Minibinder variants against a chitin-binding type-3 domain-containing protein

The target is a chitin-binding type-3 domain-containing protein, modelled with this sequence: MTPDEITAAIRRLDDAQFQELLAWVVTPERERRAAQAAVEQAQADLVAELQEAGKLDKPKAVTVEEAIAAPDKVPAWENPLTDHSRMYAKTNVITHNQRFWESTHPGLNAWEPGAHGVDEHIWRDITQQVHPTAPGENTATPGAIPFAPELPVEEGDLIEYEGVTYRVLSAHTTQTYWPPAESPSLFQRT

The starting minibinder has this sequence: FRRAAKRVYKRFKRAVKNGASLRKVERIFRELARVYRKQAESMNIEEAEIFLNLQDAANEWVFSDETDDDLDAIIDDYERALAEYRRRNS

This is the structural model for those sequences.
Amino acid sequence: MTPDEITAAIRRLDDAQFQELLAWVVTPERERRAAQAAVEQAQADLVAELQEAGKLDKPKAVTVEEAIAAPDKVPAWENPLTDHSRMYAKTNVITHNQRFWESTHPGLNAWEPGAHGVDEHIWRDITQQVHPTAPGENTATPGAIPFAPELPVEEGDLIEYEGVTYRVLSAHTTQTYWPPAESPSLFQRT
Amino acid sequence: FRRAAKRVYKRFKRAVKNGASLRKVERIFRELARVYRKQAESMNIEEAEIFLNLQDAANEWVFSDETDDDLDAIIDDYERALAEYRRRNS
């Protein structure tokens, strides 16, 4: 059932039926979802306890502070598949697709950073925090503009994407499906 | 382990179905974690992974419309997987 179909069905409810649905949403369903998050947290806590006791291996990861201090030493994401000892804990930092990611998931994290449907509540992109673009301090070429979708660019413009500076080869409007790293006809790494 | 885990998981599923508060749910989890920790004390790393797979399935069962027979099947699958692992590595 699509979101539009659900919305239409809700609009057909009479007032008593709608109030009954709302009461169910506000208390039982909301508490059920909170319980699911607590279950995920509790499993992650148990796994961490077993890892601390030496009964399970740990995934290779660092803290945010360690990533800032030594970005070149941040381990790459490895797909844990179904192996709990390789799944990432909350706050773990890894690299993937030339970006830095912090796990924000309350439970064990087996999701691929940046994949479709994986948002900041699972993996948060912290690349700018690791490589800040503060005024006067920039690891990219001065004058580069951060890549953003639907940004009009001209030939010769400088675009920063995932910590790398690219030169625009031809005027266009940027698209998410044409990122600089995968669009050599539009962007040239500098 | 089977009897202790079934008792706690059945209590947990009933609490979730009845809309119990998050604080009550967290208390049941702490009891469940103790059951798991006690069981895992004698396990090696691979046995602990098989055991954690049971936890995944049983946690999903808690939030499902499935029956107590389905929980028994989940525990049976765990016991079978553990026995197969031990046979293969003995």
């Amino acid at each position: 059932m699509t979101p539009d179909e659900i919305t239409a069905a809700i609009r057909r409810l009479d007032d008593a039926q709608f109030q009954e649905l709302l009461a169910w949403v506000v208390t039982p369903e909301r508490e059920r979802r909170a319980a699911q998050a607590a279950v995920e947290q509790a499993q992650a806590d148990l796994v961490a306890e077993l890892q601390e006791a030496g009964k399970l291996d740990k995934p290779k990861a660092v803290t945010v502070e360690e990533a800032i201090a030594a970005p070149d030493k941040v381990p790459a994401w490895e797909n844990p598949l179904t192996d709990h000892s390789r799944m990432y804990a909350k706050t773990n930092v890894i690299t993937h697709n030339q970006r830095f990611w912090e796990s924000t998931h309350p439970g064990l994290n087996a999701w691929e950073p940046g994949a479709h449907g994986v948002d900041e509540h699972i993996w948060r992109d912290i690349t700018q925090q690791v490589h800040p673009t503060a005024p006067g301090e920039n690891t990219a070429t001065p004058g580069a503009i951060p890549f953003a979708p639907e940004l009009p660019v001209e030939e010769g413009d400088l675009i920063e994407y995932e910590g790398v500076t690219y030169r625009v080869l031809s005027a266009h409007t940027t698209q998410t499906y044409w990122p600089p790293a995968e669009s050599p006809s539009l962007f040239q790494r500098t | 382990f089977r009897r202790a885990a079934k008792r706690v998981y059945k209590r947990f599923k009933r609490a979730v179905k009845n809309g119990a508060s998050l604080r009550k749910v967290e208390r049941i989890f702490r009891e469940l974690a103790r059951v798991y920790r006690k069981q895992a004390e004698s396990m090696n790393i691979e046995e602990a992974e098989i055991f954690l797979n049971l936890q995944d399935a049983a946690n999903e069962w808690v939030f499902s419309d499935e029956t107590d027979d389905d929980l028994d099947a989940i525990i049976d699958d765990y016991e079978r997987a553990l026995a197969e692992y031990r046979r293969r590595n003995s």

All structures and outcomes here come from computed predictions rather than measurements.

Round 1 puts A48I into helix 3 of the starting binder, and the mutation is predicted to improve binding. Alanine only grazes target L56, whereas isoleucine packs against target L50, K55 and L56. The larger side chain probably fills space beside the two leucines and the aliphatic part of the lysine, burying more nonpolar surface. This variant becomes the running best.

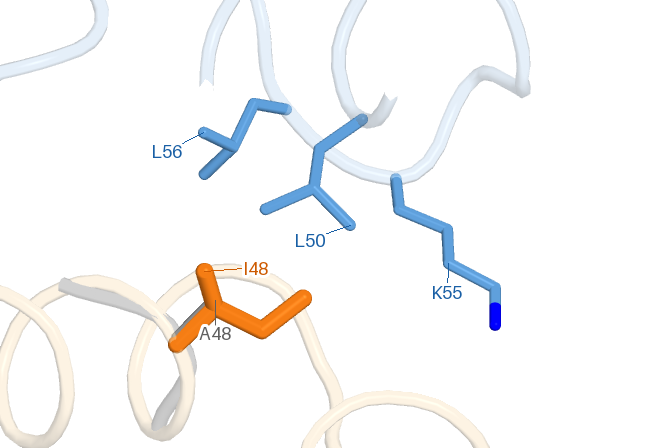
A48I beside target L50, K55 and L56, with the old side chain in gray, the new one in orange and the target residues in blue. These views use one predicted model apiece and draw its polar contacts as dashes; some don't hold up in repeat predictions, and the text doesn't count them.

Round 2 adds F29L in helix 2, for a large predicted gain. Phenylalanine rests on target V39 and A42, and leucine keeps both contacts while also reaching A38. These small residues offer a shallow nonpolar surface, which leucine may fit more comfortably than a rigid ring, although the modest change in contacts does not fully explain the size of the gain. F29L is carried forward with A48I.

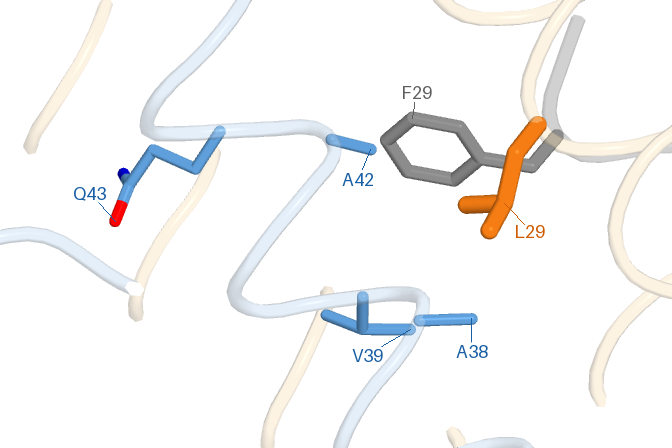
F29L with target A38, V39, A42 and Q43.

Round 3 changes the same position with L29T, which is predicted to impair binding. Threonine loses the contact with target A38 and only brushes V39 and A42. It is shorter than leucine and carries a hydroxyl, so it probably covers this nonpolar patch poorly. The running best keeps L29.

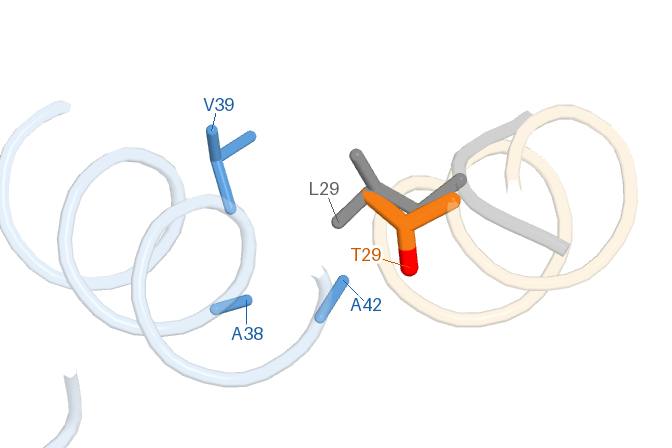
L29T with target A38, V39 and A42.

Round 4 combines L22F in helix 2 with F63S in helix 3, and the result is a large predicted loss. Binder F22 retains the packing on target A34, adds A38 and makes a backbone hydrogen bond to E31. Binder F63 lies across target R32, A35, Q36 and V39 and makes a backbone hydrogen bond to R32, but serine holds no lasting contact there. Elsewhere, binder I45 shifts from target L56 to K55, and binder E49 loses a hydrogen bond to target S85. Removing the ring at 63 is the likeliest cause, though the two mutations are not tested separately. Neither is kept.

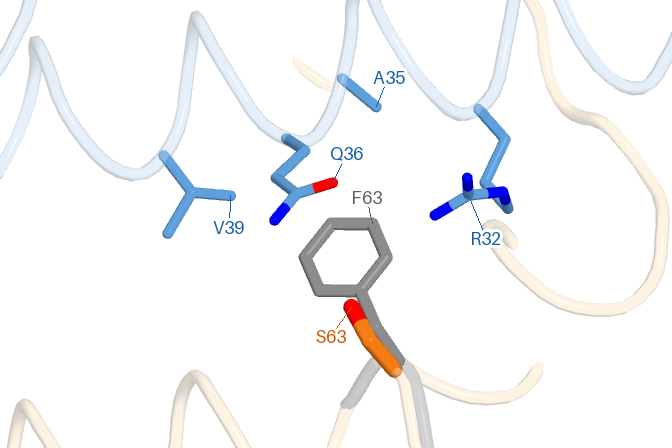
F63S with target R32, A35, Q36 and V39.

Round 5 pairs E41W in helix 2 with L52E in helix 3 and is predicted to be very damaging. Tryptophan keeps the backbone hydrogen bond to target K55 and adds nothing new. Binder L52 packs on target V47 and H84, while glutamate stays against H84 and hydrogen bonds to it but leaves V47. Binder E49 also loses its hydrogen bonds to target H84 and its packing on D83. A plausible reading is that the new carboxylate puts charge in a nonpolar site and competes for the histidine, though a cost from W41 cannot be excluded. The running best is unchanged.

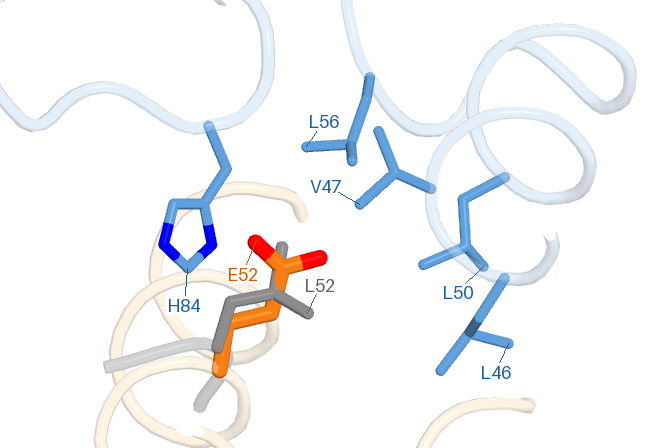
L52E with target L46, V47, L50, L56 and H84.

Round 6 introduces Y36A in helix 2 and I45A in helix 3, which together are predicted to be advantageous. Binder Y36 packs on target L46 and binder I45 on target L56. The alanines make only faint contact, A36 with target L46 and A45 with target K55 and L56. In this comparison, binder I48 gains packing on target L50, while binder Q55 stops packing on target Q43. Smaller side chains may let the helices settle better around binder I48, but the contacts give no clear explanation, and neither mutation can be credited alone. Both join the running best.

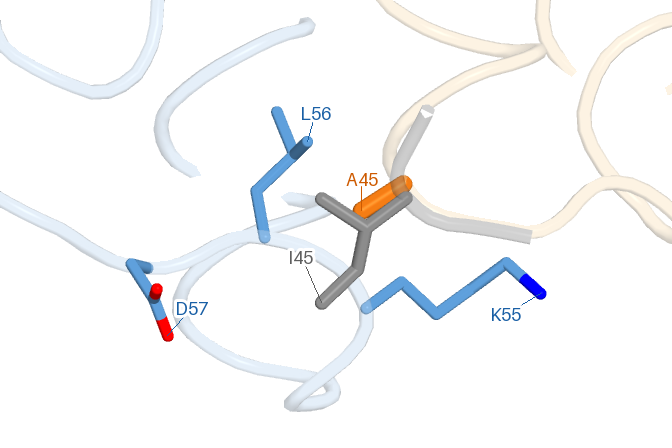
I45A with target K55, L56 and D57.

Round 7 tests Q55T in helix 3, which is predicted to be tolerated, with no clear gain. Glutamine and threonine each hydrogen bond to target Q43, and binder A36 packs on target L46 in the variant. The shorter polar side chain appears able to do the same job. Q55 stays in the running best.

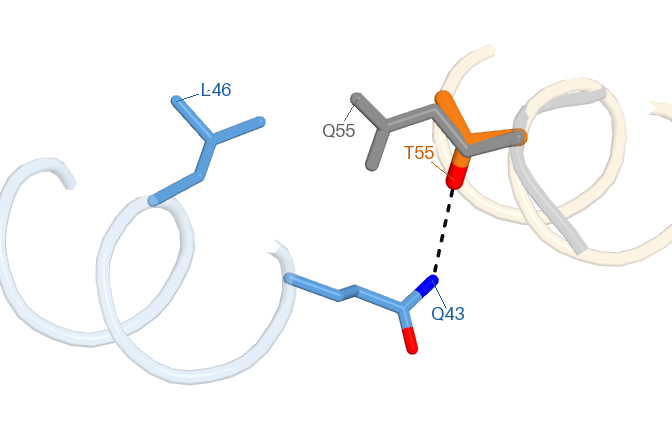
Q55T with target Q43 and L46.

In round 8, N53D in helix 3 leaves predicted binding about the same. Both asparagine and aspartate only skim target H84, so the added negative charge probably lies too far toward the edge of the interface to matter. The mutation is not carried forward.

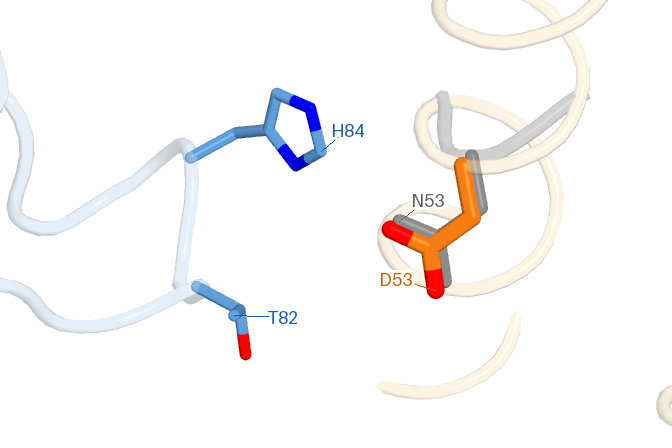
N53D with target T82 and H84.

Round 9 makes F12Q in helix 1 and D56P in helix 3, a pair predicted to be harmful. Binder F12 packs on target V39, and glutamine has no persistent contact. Binder D56 hydrogen bonds to target Q43 and H84, whereas proline merely rests against Q43. Binder Q55 also loses its hydrogen bond to target Q43, and binder I48 comes away from target L50. New contacts, from binder A36 to target L46 and from the backbone of binder L52 to target Q43, do not make up the difference. Lost packing, lost hydrogen bonds and proline's tendency to distort helices could all contribute. Both mutations are dropped.

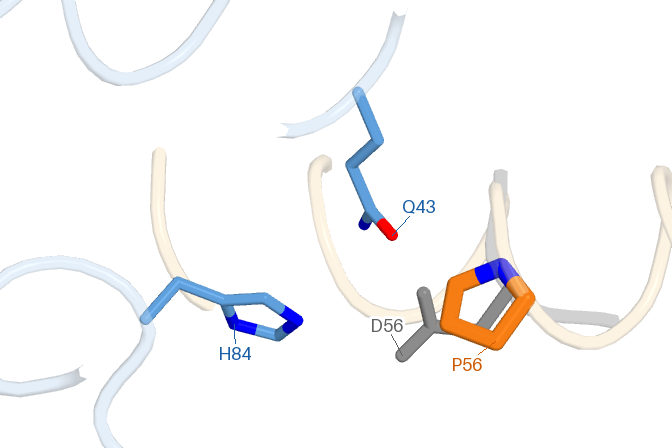
D56P with target Q43 and H84.

Round 10 places two tyrosines in helix 2, L29Y and E41Y, with no appreciable predicted change. Binder Y29 packs on target A38 and A42 but lacks leucine's contact with V39. Binder Y41 keeps the backbone hydrogen bond to target K55, adds packing on target E49, L50 and K55, and hydrogen bonds to target E49. Meanwhile, binder V25 leaves target A35, and binder E49 loses its bond to the backbone of target S85. A benefit at 41 may offset a poorer fit of the ring at 29, but both mutations could also be nearly neutral. Neither is retained.

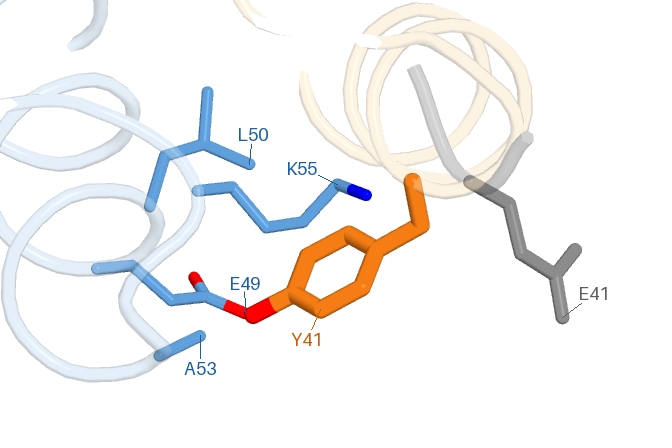
E41Y with target E49, L50, A53 and K55.

Round 11 tries N44D in the loop between helices 2 and 3, and it is predicted to be harmless. Neither side chain stays in contact with the target, which probably explains the flat result. Binder L52 picks up packing and a backbone hydrogen bond with target Q43, without evident benefit. The running best keeps N44.

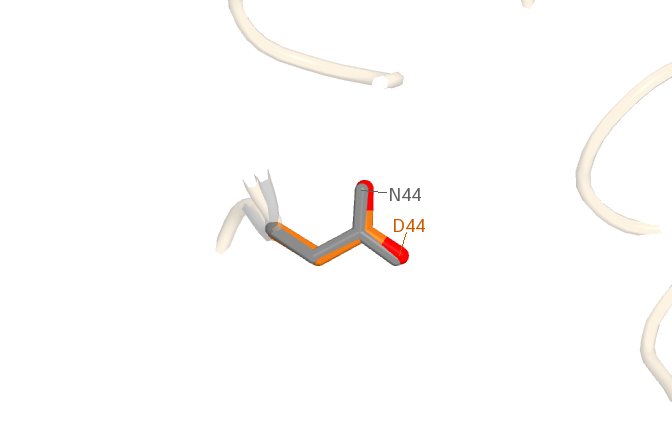
N44D, with no target residue near enough to be drawn.

Round 12 combines the reversion A36Y with F51M in helix 3, and predicted binding stays level. Tyrosine again packs on target L46, while methionine gives up the light touch of binder F51 on that same residue. Binder Q55 regains packing on target Q43 and binder I48 loses it on target L50, reversing the shifts of round 6. Alanine at 36 therefore seems dispensable, at least alongside M51, but this does not establish that I45A alone causes the earlier gain. The running best stays as it is.

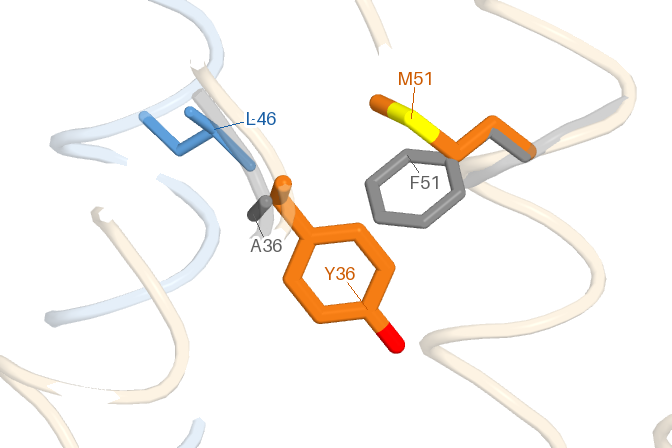
A36Y and F51M with target L46.

Round 13 makes I75L in helix 4, which is predicted to be neutral. Neither residue engages the target, and exchanging two similar hydrophobic side chains away from the interface probably leaves the binding surface undisturbed. I75 remains.

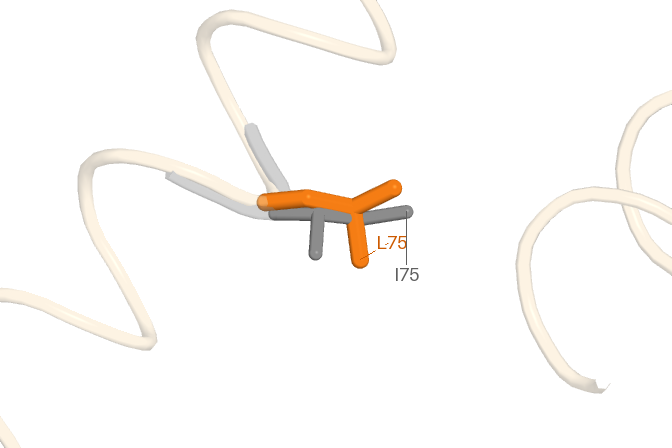
I75L, with no target residue within drawing range.

Round 14 pairs A20V, in the loop before helix 2, with L22E, and the combination is predicted to be tolerated. Valine packs on target E31, which alanine scarcely reaches. Glutamate at 22 loses both the leucine's packing on target A34 and its backbone hydrogen bond to target E31, and binder F63 no longer packs on target V39. Either these contacts contribute little or the valine compensates for them. The pair is not adopted.

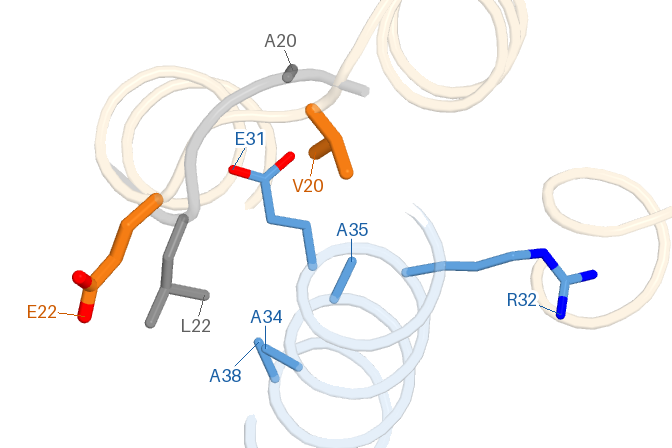
L22E and A20V with target E31, R32, A34, A35 and A38.

Round 15 brings F51I and F63N into helix 3 and is predicted to impair binding severely. Isoleucine at 51 loses only a marginal contact with target L46. Asparagine at 63 hydrogen bonds to target R32 and packs on Q36, but gives up the ring's packing on R32, A35 and V39. Binder E49 also loses its packing on target D83 and its bond to the backbone of target S85. Together with round 4, this suggests that a small polar residue cannot replace the broad nonpolar face of F63, although both rounds include a second mutation. The running best keeps both phenylalanines.

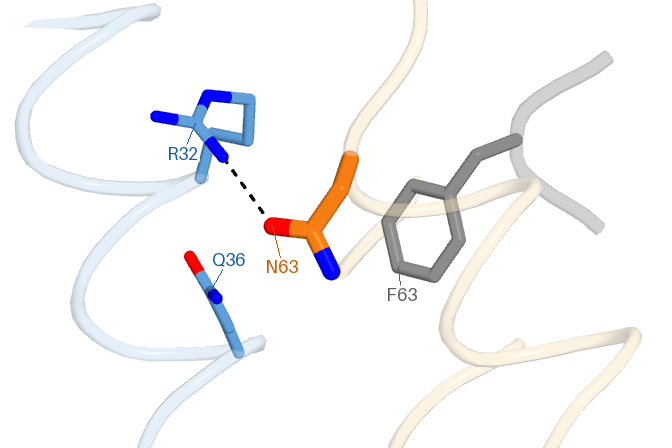
F63N with target R32 and Q36, the old binder superimposed on the new pose.

Round 16 combines V25A in helix 2 with L52M in helix 3, giving neither a predicted gain nor a loss. Alanine retains only a trace of valine's contact with target A35. Methionine keeps the packing on target V47 and H84, extends to Q43 and L46, and makes a backbone hydrogen bond to Q43. Binder A40 gains a backbone bond to target K55 and binder Q55 packs on target Q43, while binder E49 loses its contacts with target D83 and the S85 backbone. A flexible nonpolar residue seems acceptable at 52, though any benefit may be masked by V25A. Neither mutation is carried forward.

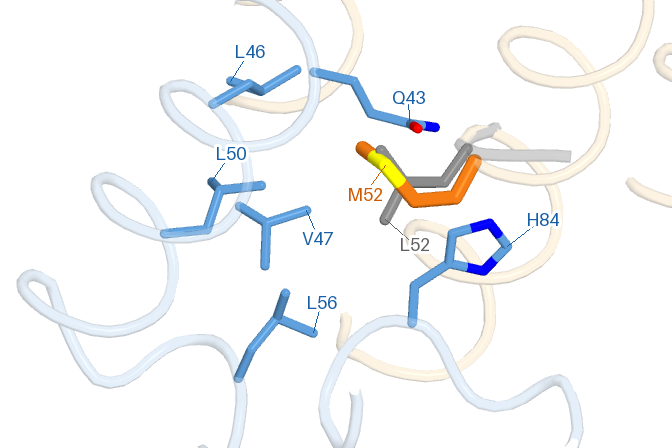
L52M with target Q43, L46, V47, L50, L56 and H84.

The best design overall is the round 6 variant, which carries F29L, Y36A, I45A and A48I. It shows a large predicted gain over the start, and its interface is modelled with confidence. Its sequence is: FRRAAKRVYKRFKRAVKNGASLRKVERILRELARVARKQAESMNAEEIEIFLNLQDAANEWVFSDETDDDLDAIIDDYERALAEYRRRNS

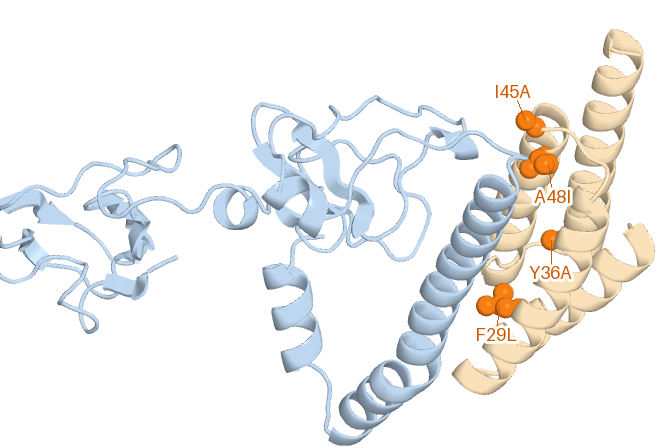
The final complex, with the target in pale blue, the binder in pale orange and the side chains that differ from the start as orange spheres.

The predictions favor a binder whose helices 2 and 3 cover the target's nonpolar patches with well-fitting side chains. The clearest evidence supports leucine at binder position 29, against target A38, V39 and A42, and isoleucine at 48, against target L50, K55 and L56. Paired mutations also support phenylalanine at 63, spanning target R32 to V39, and leucine or methionine at 52, against target V47 and H84. Alanines at 36 and 45 are favored as a pair, so more bulk is not always predicted to help.

Among the polar contacts, the predictions favor keeping binder D56 bonded to target Q43 and H84, although its contribution is not separated from that of binder F12 on target V39. The best design also bonds binder E49 to target H84 and S85, and either glutamine or threonine at binder position 55 serves target Q43. Conservative changes at binder positions 44, 53 and 75 make little predicted difference. The predictions argue against threonine or phenylalanine at 29 and, on the less direct evidence of paired mutations, against a small polar residue at 63, glutamate at 52 and proline at 56.